Side-chain changes in a nanobody aimed at a family 2 glycosyltransferase

The target is a glycosyltransferase family 2 protein from the bacterium Corallococcus carmarthensis, and the sequence used may be only one domain of it. Enzymes of this family transfer sugars from activated donors to acceptor molecules.

Target sequence: MSNPTPKRPRVSVVIPAFNVERYLGAALASALGQTVEDVEVVVVDDGSTDGTVAVARGQGDARVRVFENERNQGPARTRNVAIEQARGEWIAILDADDWWKQDRLERLLGNRPANDVP

The site combines helix and loop. Its helices offer small or greasy residues, among them G25, A26, A29, L32 and G33. Around them lie charged loop residues, R22, E37, D61 and R63, and a loop running from W99 through W100, K101 and Q102 to D103.

The binder is a nanobody, numbered straight along its chain, not by an antibody scheme.

Starting design: EVQLVESGGGLVQAGGSLRLSCVASGITFGDSMLAWYRQPPGNERDWVATIGSKPTYYADSVKGRFTVSRDNAKNTLYLQMNSLEPEDTATYYCWDYDSEIWGQGTLVTVSS

Modelled complex:
Amino acid sequence: MSNPTPKRPRVSVVIPAFNVERYLGAALASALGQTVEDVEVVVVDDGSTDGTVAVARGQGDARVRVFENERNQGPARTRNVAIEQARGEWIAILDADDWWKQDRLERLLGNRPANDVP
Amino acid sequence: EVQLVESGGGLVQAGGSLRLSCVASGITFGDSMLAWYRQPPGNERDWVATIGSKPTYYADSVKGRFTVSRDNAKNTLYLQMNSLEPEDTATYYCWDYDSEIWGQGTLVTVSS
Repeated sequence: MSNPTPKRPRVSVVIPAFNVERYLGAALASALGQTVEDVEVVVVDDGSTDGTVAVARGQGDARVRVFENERNQGPARTRNVAIEQARGEWIAILDADDWWKQDRLERLLGNRPANDVP
Repeated sequence: EVQLVESGGGLVQAGGSLRLSCVASGITFGDSMLAWYRQPPGNERDWVATIGSKPTYYADSVKGRFTVSRDNAKNTLYLQMNSLEPEDTATYYCWDYDSEIWGQGTLVTVSS
């Protein structure tokens, strides 16, 4: 349960999104499935006309926060809006049509646990 | 060599059920993050569901009808598909996020 003084997530995963209803679900799943669990995922929709917002809002994970631009403002501005909303100690950017291996954030933070398979 | 082999596809009437399997060789699934995708005829590959160590995540179009599970003893990923609709007709693929390997796919045809 959230506490009265919100703890900053270790990582904010920033996902600028525009007309990516076909891809966003997989991207979100990969961000939420990271071995680093103390994350938030910040999706900023850049005025999509497809089901992108519905995908983002329907994920069902409390760590996902969704923001919508009133109209398309372009990828650079949308990324910056997401960064402004991020609360994490670190920010990692994930393109909405991409995905990460489950240890991506762990490797980026240099806190990789020992593993038996490279 | 890592291989993922899907099976269980076939022809089924609308409203019916089907269970797909994906068997891995060359790796052990364990806690690996795995996904099901599908490619409807003449369309791009669409994400269906992802299962990992956290709750399973589903595409909105299949929520409540499809269930992903795994059997670590058999190194197998499953997709239970209920209340099938003609729009579910597609070749279904298994995907392993860590190895980045696709299976060859198994065709599901749902007739009206």

In the starting model, binder framework residues E44 and D46 pair with target R22, and W47 rests on G25 and A26. The three CDR loops cover the rest of the site. All structures here are models, and the effect of each change is computed from the modelled interface, not measured at the bench. Each variant is compared with the current lead and replaces it only if it ranks better.

1. Problem: The current lead is the starting design. What happens with Y to F at position 57 in CDR2 and Y to L at position 97 in CDR3?
Solution: The pair is predicted to be harmless, ranking level with the current lead, which stays as it is. Y57 lies against target A29, L32 and Q59 and hydrogen-bonds to D61. F57 loses that bond but still covers A29 and L32, and now meets G33. L97 keeps W99 and gives up S30. Both new side chains are greasy, which probably helps them hold these surfaces.

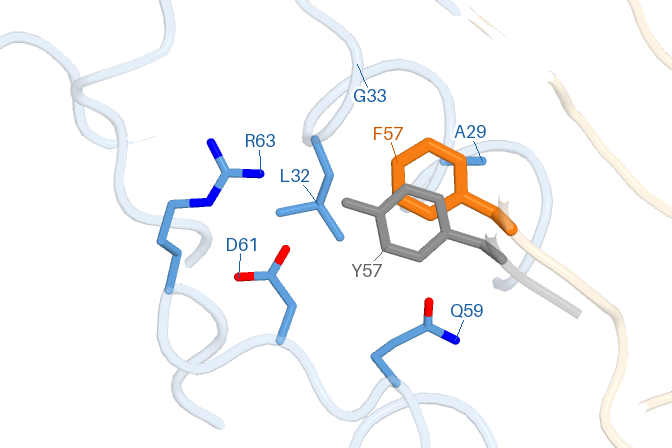
Y to F at position 57, with the old side chain in gray, the new one in orange and target residues A29, L32, G33, Q59, D61 and R63 in blue. These views use one predicted model apiece and draw its polar contacts as dashes; the description keeps to bonds found in a majority of the models.

2. Problem: Both changes now fall in CDR2: T to S at position 50 and Y to K at position 57. How does the variant compare?
Solution: It ranks far worse, so Y57 and T50 remain. In the current lead T50 touches target A29, while Y57 covers A29, L32 and Q59 and bonds to D61. The variant's pose is too uncertain to show what replaces these contacts. K has no aromatic ring, which may be part of the loss, but the two changes are not separated.

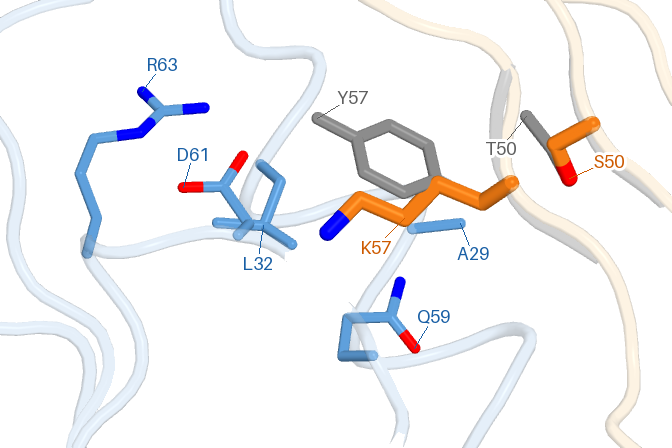
T to S at position 50 and Y to K at position 57, laid onto the earlier design's pose near target A29, L32, Q59, D61 and R63.

3. Problem: Can the binder take S to T at position 32 in CDR1, together with Y to S at position 97 and E to G at position 100 in CDR3?
Solution: This variant is predicted to impair binding severely, and the current lead is kept. S32 only grazes target Q102. Y97 rests on S30 and W99, and E100 also lies against W99. The model gives no dependable placement for the new residues. S97 and G100 are much smaller than what they replace, so lost cover over W99 is a plausible cause.

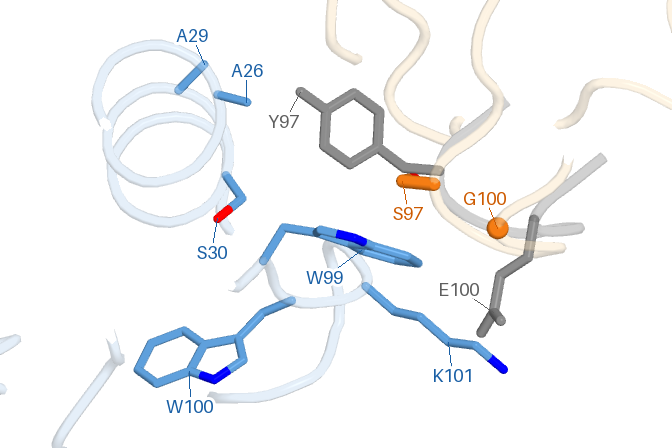
Y to S at position 97 and E to G at position 100, shown with target A26, A29, S30, W99, W100 and K101.

4. Problem: What is the effect of D to Y at position 31 in CDR1 with Y to R at position 57 in CDR2?
Solution: The variant scores below the current lead, a plain loss though not among the largest kind, and neither change is carried forward. D31 has only a slight contact with target Q102, whereas Y57 spans A29, L32 and Q59 and bonds to D61. The new contacts cannot be read with confidence. R57 could in principle attract D61, but it lacks the ring of Y, which may matter more.

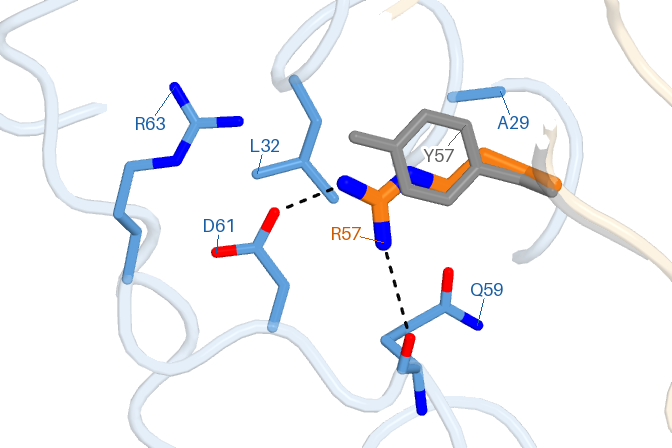
Y to R at position 57, beside target A29, L32, Q59, D61 and R63.

5. Problem: Three aromatic residues change together: Y to T at position 57 in CDR2, and W to R at position 95 and Y to W at position 97 in CDR3. What follows?
Solution: A large predicted loss follows, and the current lead stands. W95 lies against target W99, Y97 against both S30 and W99, and Y57 holds the A29, L32 and D61 side. No trustworthy pose emerges for the variant. Replacing W95 with a charged R probably costs aromatic contact with W99, but the share of each change is unknown.

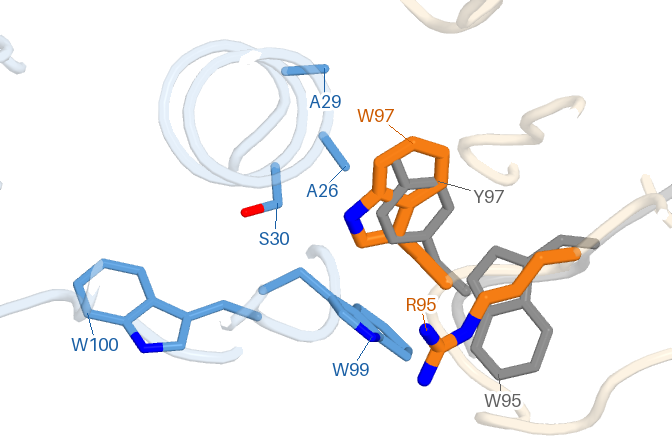
W to R at position 95 and Y to W at position 97, near target A26, A29, S30, W99 and W100.

6. Problem: Consider K to H at position 54 in CDR2 and D to N at position 98 in CDR3. Do they help or hurt?
Solution: They are predicted to be very helpful together, so H54 and N98 both enter the current lead. K54 makes a salt bridge with target E37, which H54 merely brushes. D98 hydrogen-bonds to Q102, while the side chain of N98 bonds to the backbone of Q102. The backbone of binder M33 also gains a bond to Q102. Firmer contact at Q102 may outweigh the lost salt bridge, though the two changes are never tested apart.

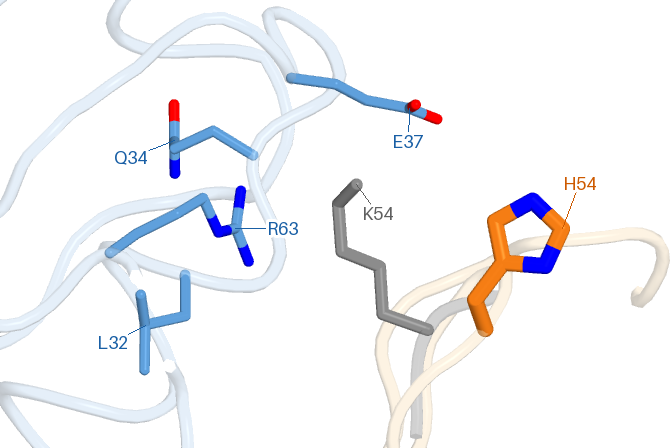
K to H at position 54, with target L32, Q34, E37 and R63.

7. Problem: Starting from the new lead, what do Y to D at position 57 and N to D at position 98 do?
Solution: The variant ranks far worse and is dropped. In this lead Y57 rests on target A29, L32 and D61 and bonds to D61 and R63, while N98 holds the backbone of Q102. Neither new acid is placed reliably. D57 is small and has no ring to cover A29 and L32, a likely weakness. D98 restores the starting residue, but this pairing cannot show its separate cost.

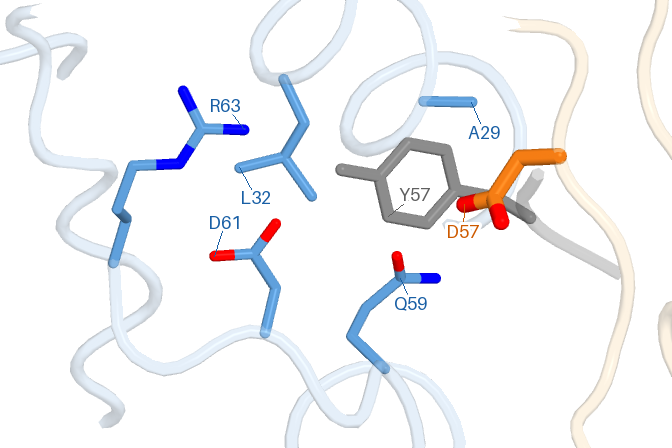
Y to D at position 57, drawn with target A29, L32, Q59, D61 and R63.

8. Problem: How does the current lead respond to D to N at position 31 in CDR1, with S to R at position 53 and Y to R at position 57 in CDR2?
Solution: Badly: the prediction is a large loss, and all three changes are left out. The backbone of D31 bonds to target Q102, S53 has no lasting contact, and Y57 covers A29 and L32 while bonding to D61 and R63. The variant's own contacts are unclear. R57 again replaces a ring with a flexible charged chain, which may suit this patch poorly.

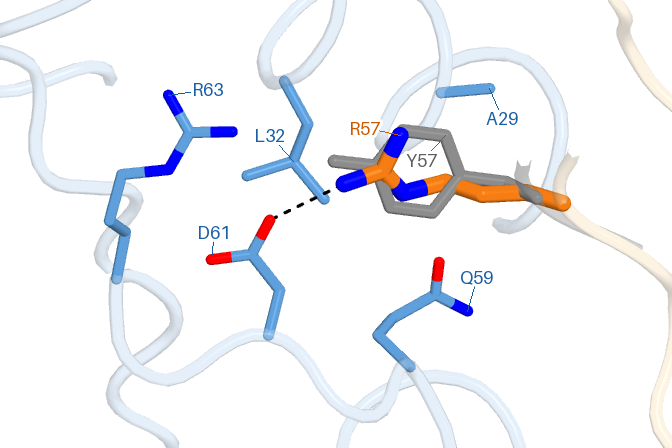
Y to R at position 57 in the later design, with target A29, L32, Q59, D61 and R63.

9. Problem: Three conservative-looking changes come next: M to L at position 33 in CDR1, H to K at position 54 in CDR2 and Y to F at position 97 in CDR3. Is the variant equivalent?
Solution: No, it scores far below the current lead, which remains. Yet L33 keeps the contacts of M33 with target S30, G33 and Q102, including the backbone bond to Q102, and F97 still rests on S30 and W99. Only the light touch of H54 on E37 disappears, as K54 finds no steady partner. These contacts do not explain so large a drop.

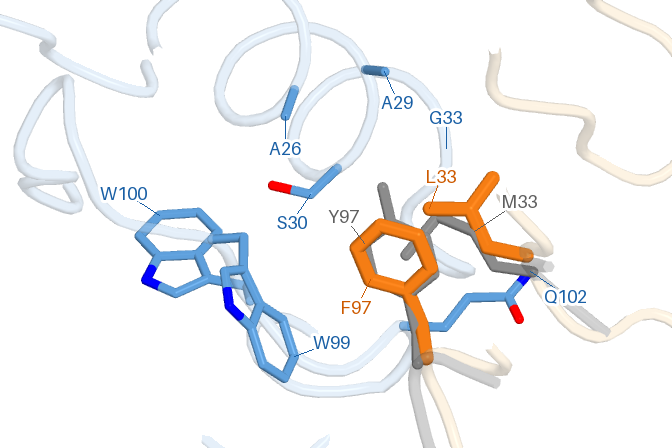
M to L at position 33 and Y to F at position 97, around target A26, A29, S30, G33, W99, W100 and Q102.

10. Problem: What if Y becomes S at position 57 and N becomes H at position 98?
Solution: The pair is predicted to be strongly harmful, and Y57 and N98 are retained. Y57 supplies broad contact with target A29 and L32 plus bonds to D61 and R63, and N98 bonds to the backbone of Q102. What the new residues do is not resolved. S can still form hydrogen bonds, but it is probably too small to replace the surface of Y.

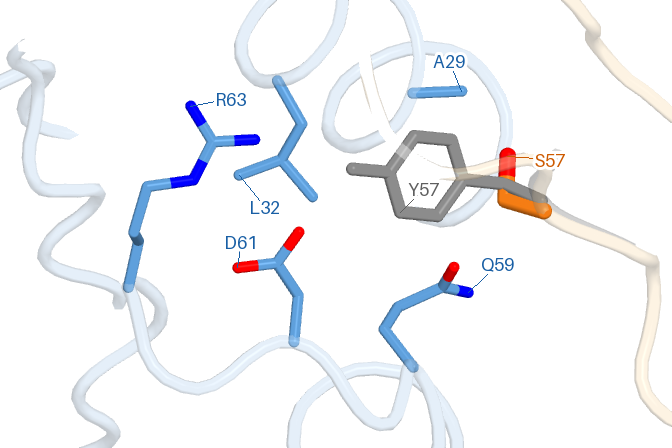
Y to S at position 57, laid onto the earlier design's pose near target A29, L32, Q59, D61 and R63.

11. Problem: Can D to R at position 31 and M to L at position 33, both in CDR1, be combined with E to I at position 100 in CDR3?
Solution: The combination ranks far worse, leaving the current lead unchanged. D31 and M33 each bond to target Q102 through their backbones, and M33 also touches S30 and G33. E100 lies against W99 and K101 and forms a salt bridge with K101. The variant's placement is not dependable. I100 has no charge to offer K101, which may contribute.

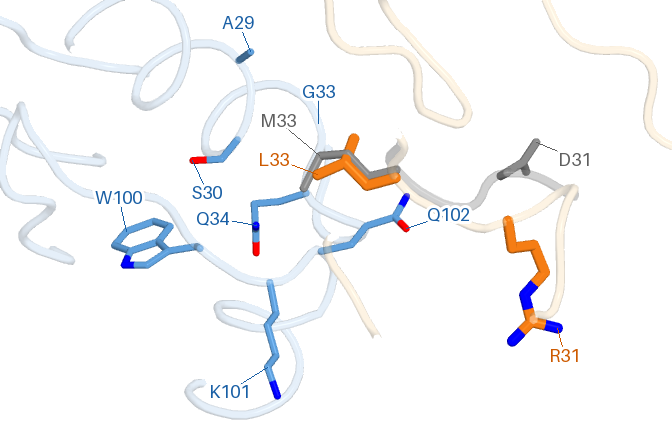
D to R at position 31 and M to L at position 33, laid onto the earlier design's pose with target A29, S30, G33, Q34, W100, K101 and Q102.

12. Problem: What happens on changing S to T at position 32 in CDR1, H to W at position 54 and Y to P at position 57 in CDR2?
Solution: Binding is predicted to be heavily impaired, and none of the three is adopted. S32 and H54 make only slight contacts, with target Q102 and E37 respectively, while Y57 does much more at A29, L32, D61 and R63. The new arrangement cannot be trusted in detail. P57 has neither the ring nor the hydroxyl of Y, making it a likely but unproven source of trouble.

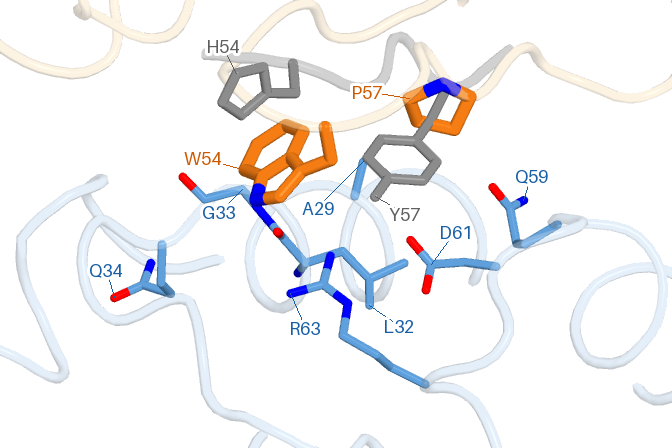
H to W at position 54 and Y to P at position 57, laid onto the earlier design's pose near target A29, L32, G33, Q34, Q59, D61 and R63.

13. Problem: Consider T to A at position 50 and S to T at position 53 in CDR2, with N to P at position 98 in CDR3. Does the current lead tolerate them?
Solution: It is not predicted to; the variant falls far below, and the lead is unaltered. T50 touches target A29, S53 has no steady contact, and the side chain of N98 bonds to the backbone of Q102. No clear pose is available for the replacements. The side chain of P cannot make a hydrogen bond, so P98 plausibly loses the hold on Q102.

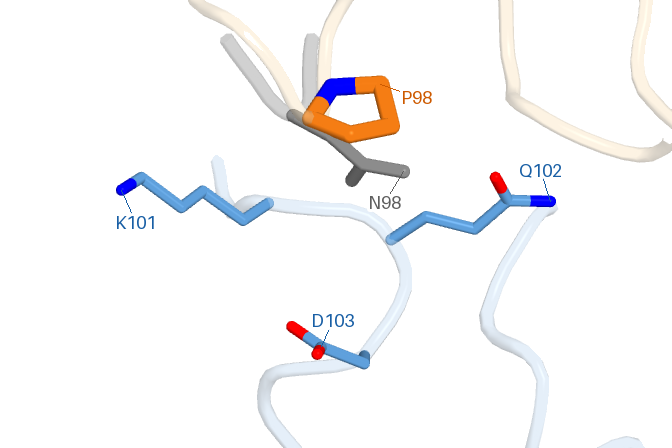
N to P at position 98, laid onto the earlier design's pose beside target K101, Q102 and D103.

14. Problem: Larger side chains are introduced by M to F at position 33 in CDR1 and T to Y at position 50 in CDR2. Does the added bulk pay?
Solution: It does not; this variant ranks much worse, and M33 and T50 stay. M33 sits on target S30, G33 and Q102 and bonds to Q102 through its backbone, while T50 meets A29. The model is unsure where the larger residues go. Crowding against the helix is a reasonable inference, but either change could be responsible.

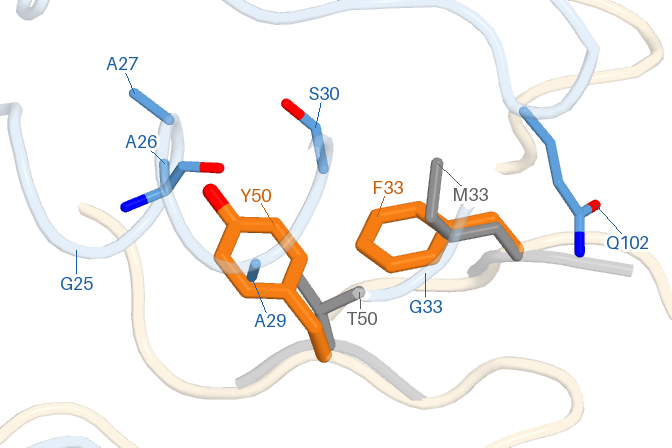
M to F at position 33 and T to Y at position 50, laid onto the earlier design's pose with target G25, A26, A27, A29, S30, G33 and Q102.

15. Problem: What do D to H at position 31 in CDR1, W to F at position 95 and Y to R at position 97 in CDR3 do together?
Solution: Together they are predicted to be very harmful, and the current lead holds its place. The backbone of D31 bonds to target Q102, W95 rests on W99, and Y97 reaches S30 and W99. The replacements have no settled positions. R97 puts a charge where Y offers a largely greasy surface, which may weaken the contact with W99.

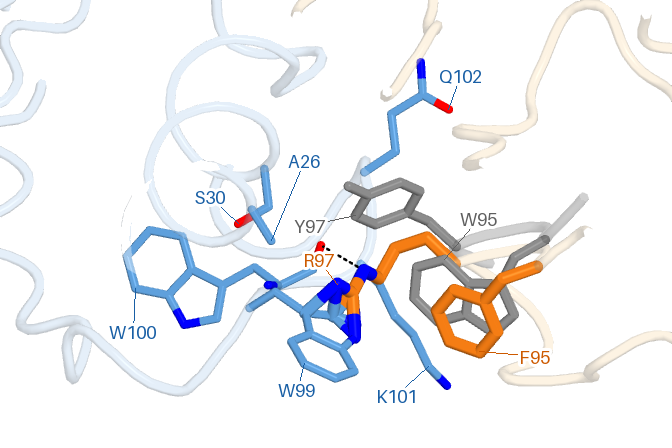
W to F at position 95 and Y to R at position 97, near target A26, S30, W99, W100, K101 and Q102.

16. Problem: Two subtle changes are paired: D to N at position 31 in CDR1 and E to D at position 100 in CDR3. How much do they matter?
Solution: A great deal, by prediction: the variant ranks far worse and is set aside. D31 bonds to target Q102 through its backbone, and E100 touches W99 and K101 and pairs with the charge of K101. The new contacts remain uncertain. D100 keeps the negative charge but is shorter than E, so it may reach K101 less well.

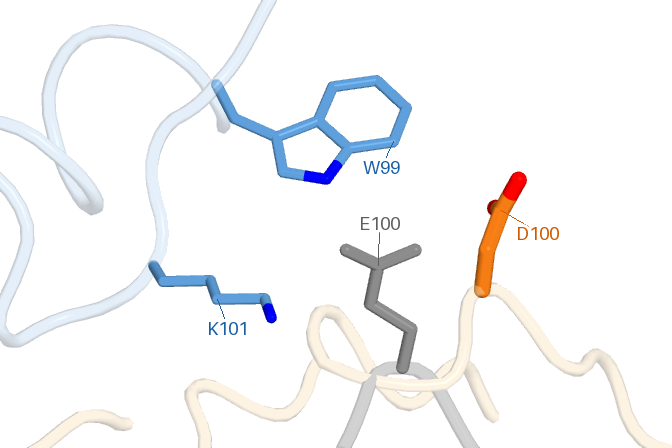
E to D at position 100, with target W99 and K101.

17. Problem: What results from M to T at position 33 in CDR1 and Y to K at position 97 in CDR3?
Solution: The result is another large predicted loss, and both original residues are kept. M33 covers target S30, G33 and Q102 and has its backbone bond to Q102, while Y97 lies on S30 and W99. The variant's pose is not reliable enough to trace new contacts. Both replacements are more polar, and lost greasy contact is a likely factor.

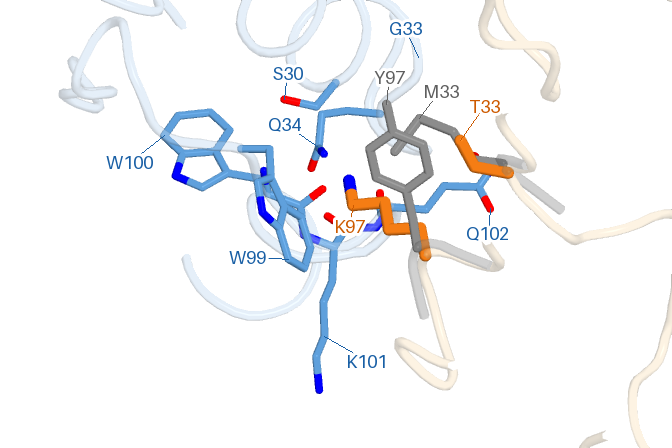
M to T at position 33 and Y to K at position 97, laid onto the earlier design's pose with target S30, G33, Q34, W99, W100, K101 and Q102.

18. Problem: Now F to V at position 29 and S to R at position 32, both in CDR1, join G to A at position 52 in CDR2. What is the effect?
Solution: The variant is predicted to improve binding, a clear gain, and all three changes enter the lead. Neither F29 nor V29 has a steady target contact, and R32 grazes target Q102 much as S32 does. The visible difference is A52, which rests on G33 where G52 touches nothing. That small greasy contact may help, but the gain cannot be assigned to it alone.

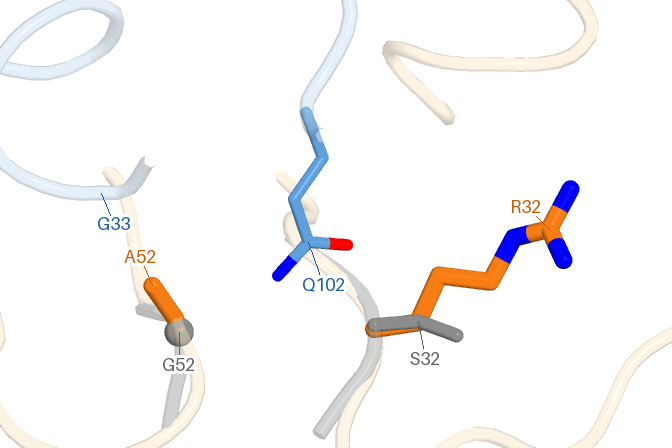
S to R at position 32 and G to A at position 52, shown with target G33 and Q102.

This last variant is the overall best, and it ranks far better than the starting design. It carries five changes: V29, R32, A52, H54 and N98.

Final design: EVQLVESGGGLVQAGGSLRLSCVASGITVGDRMLAWYRQPPGNERDWVATIASHPTYYADSVKGRFTVSRDNAKNTLYLQMNSLEPEDTATYYCWDYNSEIWGQGTLVTVSS

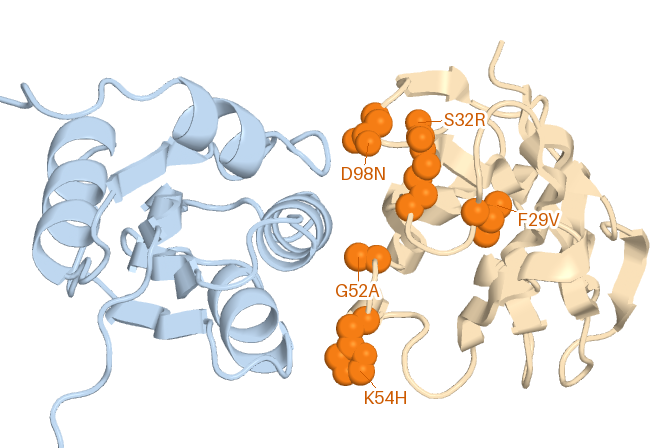
The whole final complex, with the target in pale blue, the binder in pale orange and the side chains that differ from the start as orange spheres.

What this target wants from a binder

The predictions favor a broad aromatic side chain at position 57, over target A29 and L32 and near D61. Y is the choice kept; F is tolerated alongside L97, so the hydroxyl may not be essential. Variants with K, R, T, D, S or P there all rank worse, though always with other changes present.

Against target W99, the models favor W at 95 and a largely greasy residue at 97. Y97 is kept and L97 is tolerated with F57, while variants carrying S, R or K at 97 do poorly. Those with W or F there also fail, in company that prevents a verdict on either.

At position 100, E suits target K101, and shortening it or removing its charge looks risky. At 98, N contacts the backbone of Q102 and is the safest choice so far. M33 and T50 are best left alone on present evidence, as is D31, whose backbone meets Q102, although its side chain's role is unexplained. At 52, A is a promising small addition beside G33. A salt bridge from position 54 to E37 appears dispensable, since the lead improves without it.

The framework contacts of E44 and D46 with R22, of W47 with the small helical residues, and of K63 with the backbone of G58 persist in the final model. They are sensible to preserve, but no variant tests them.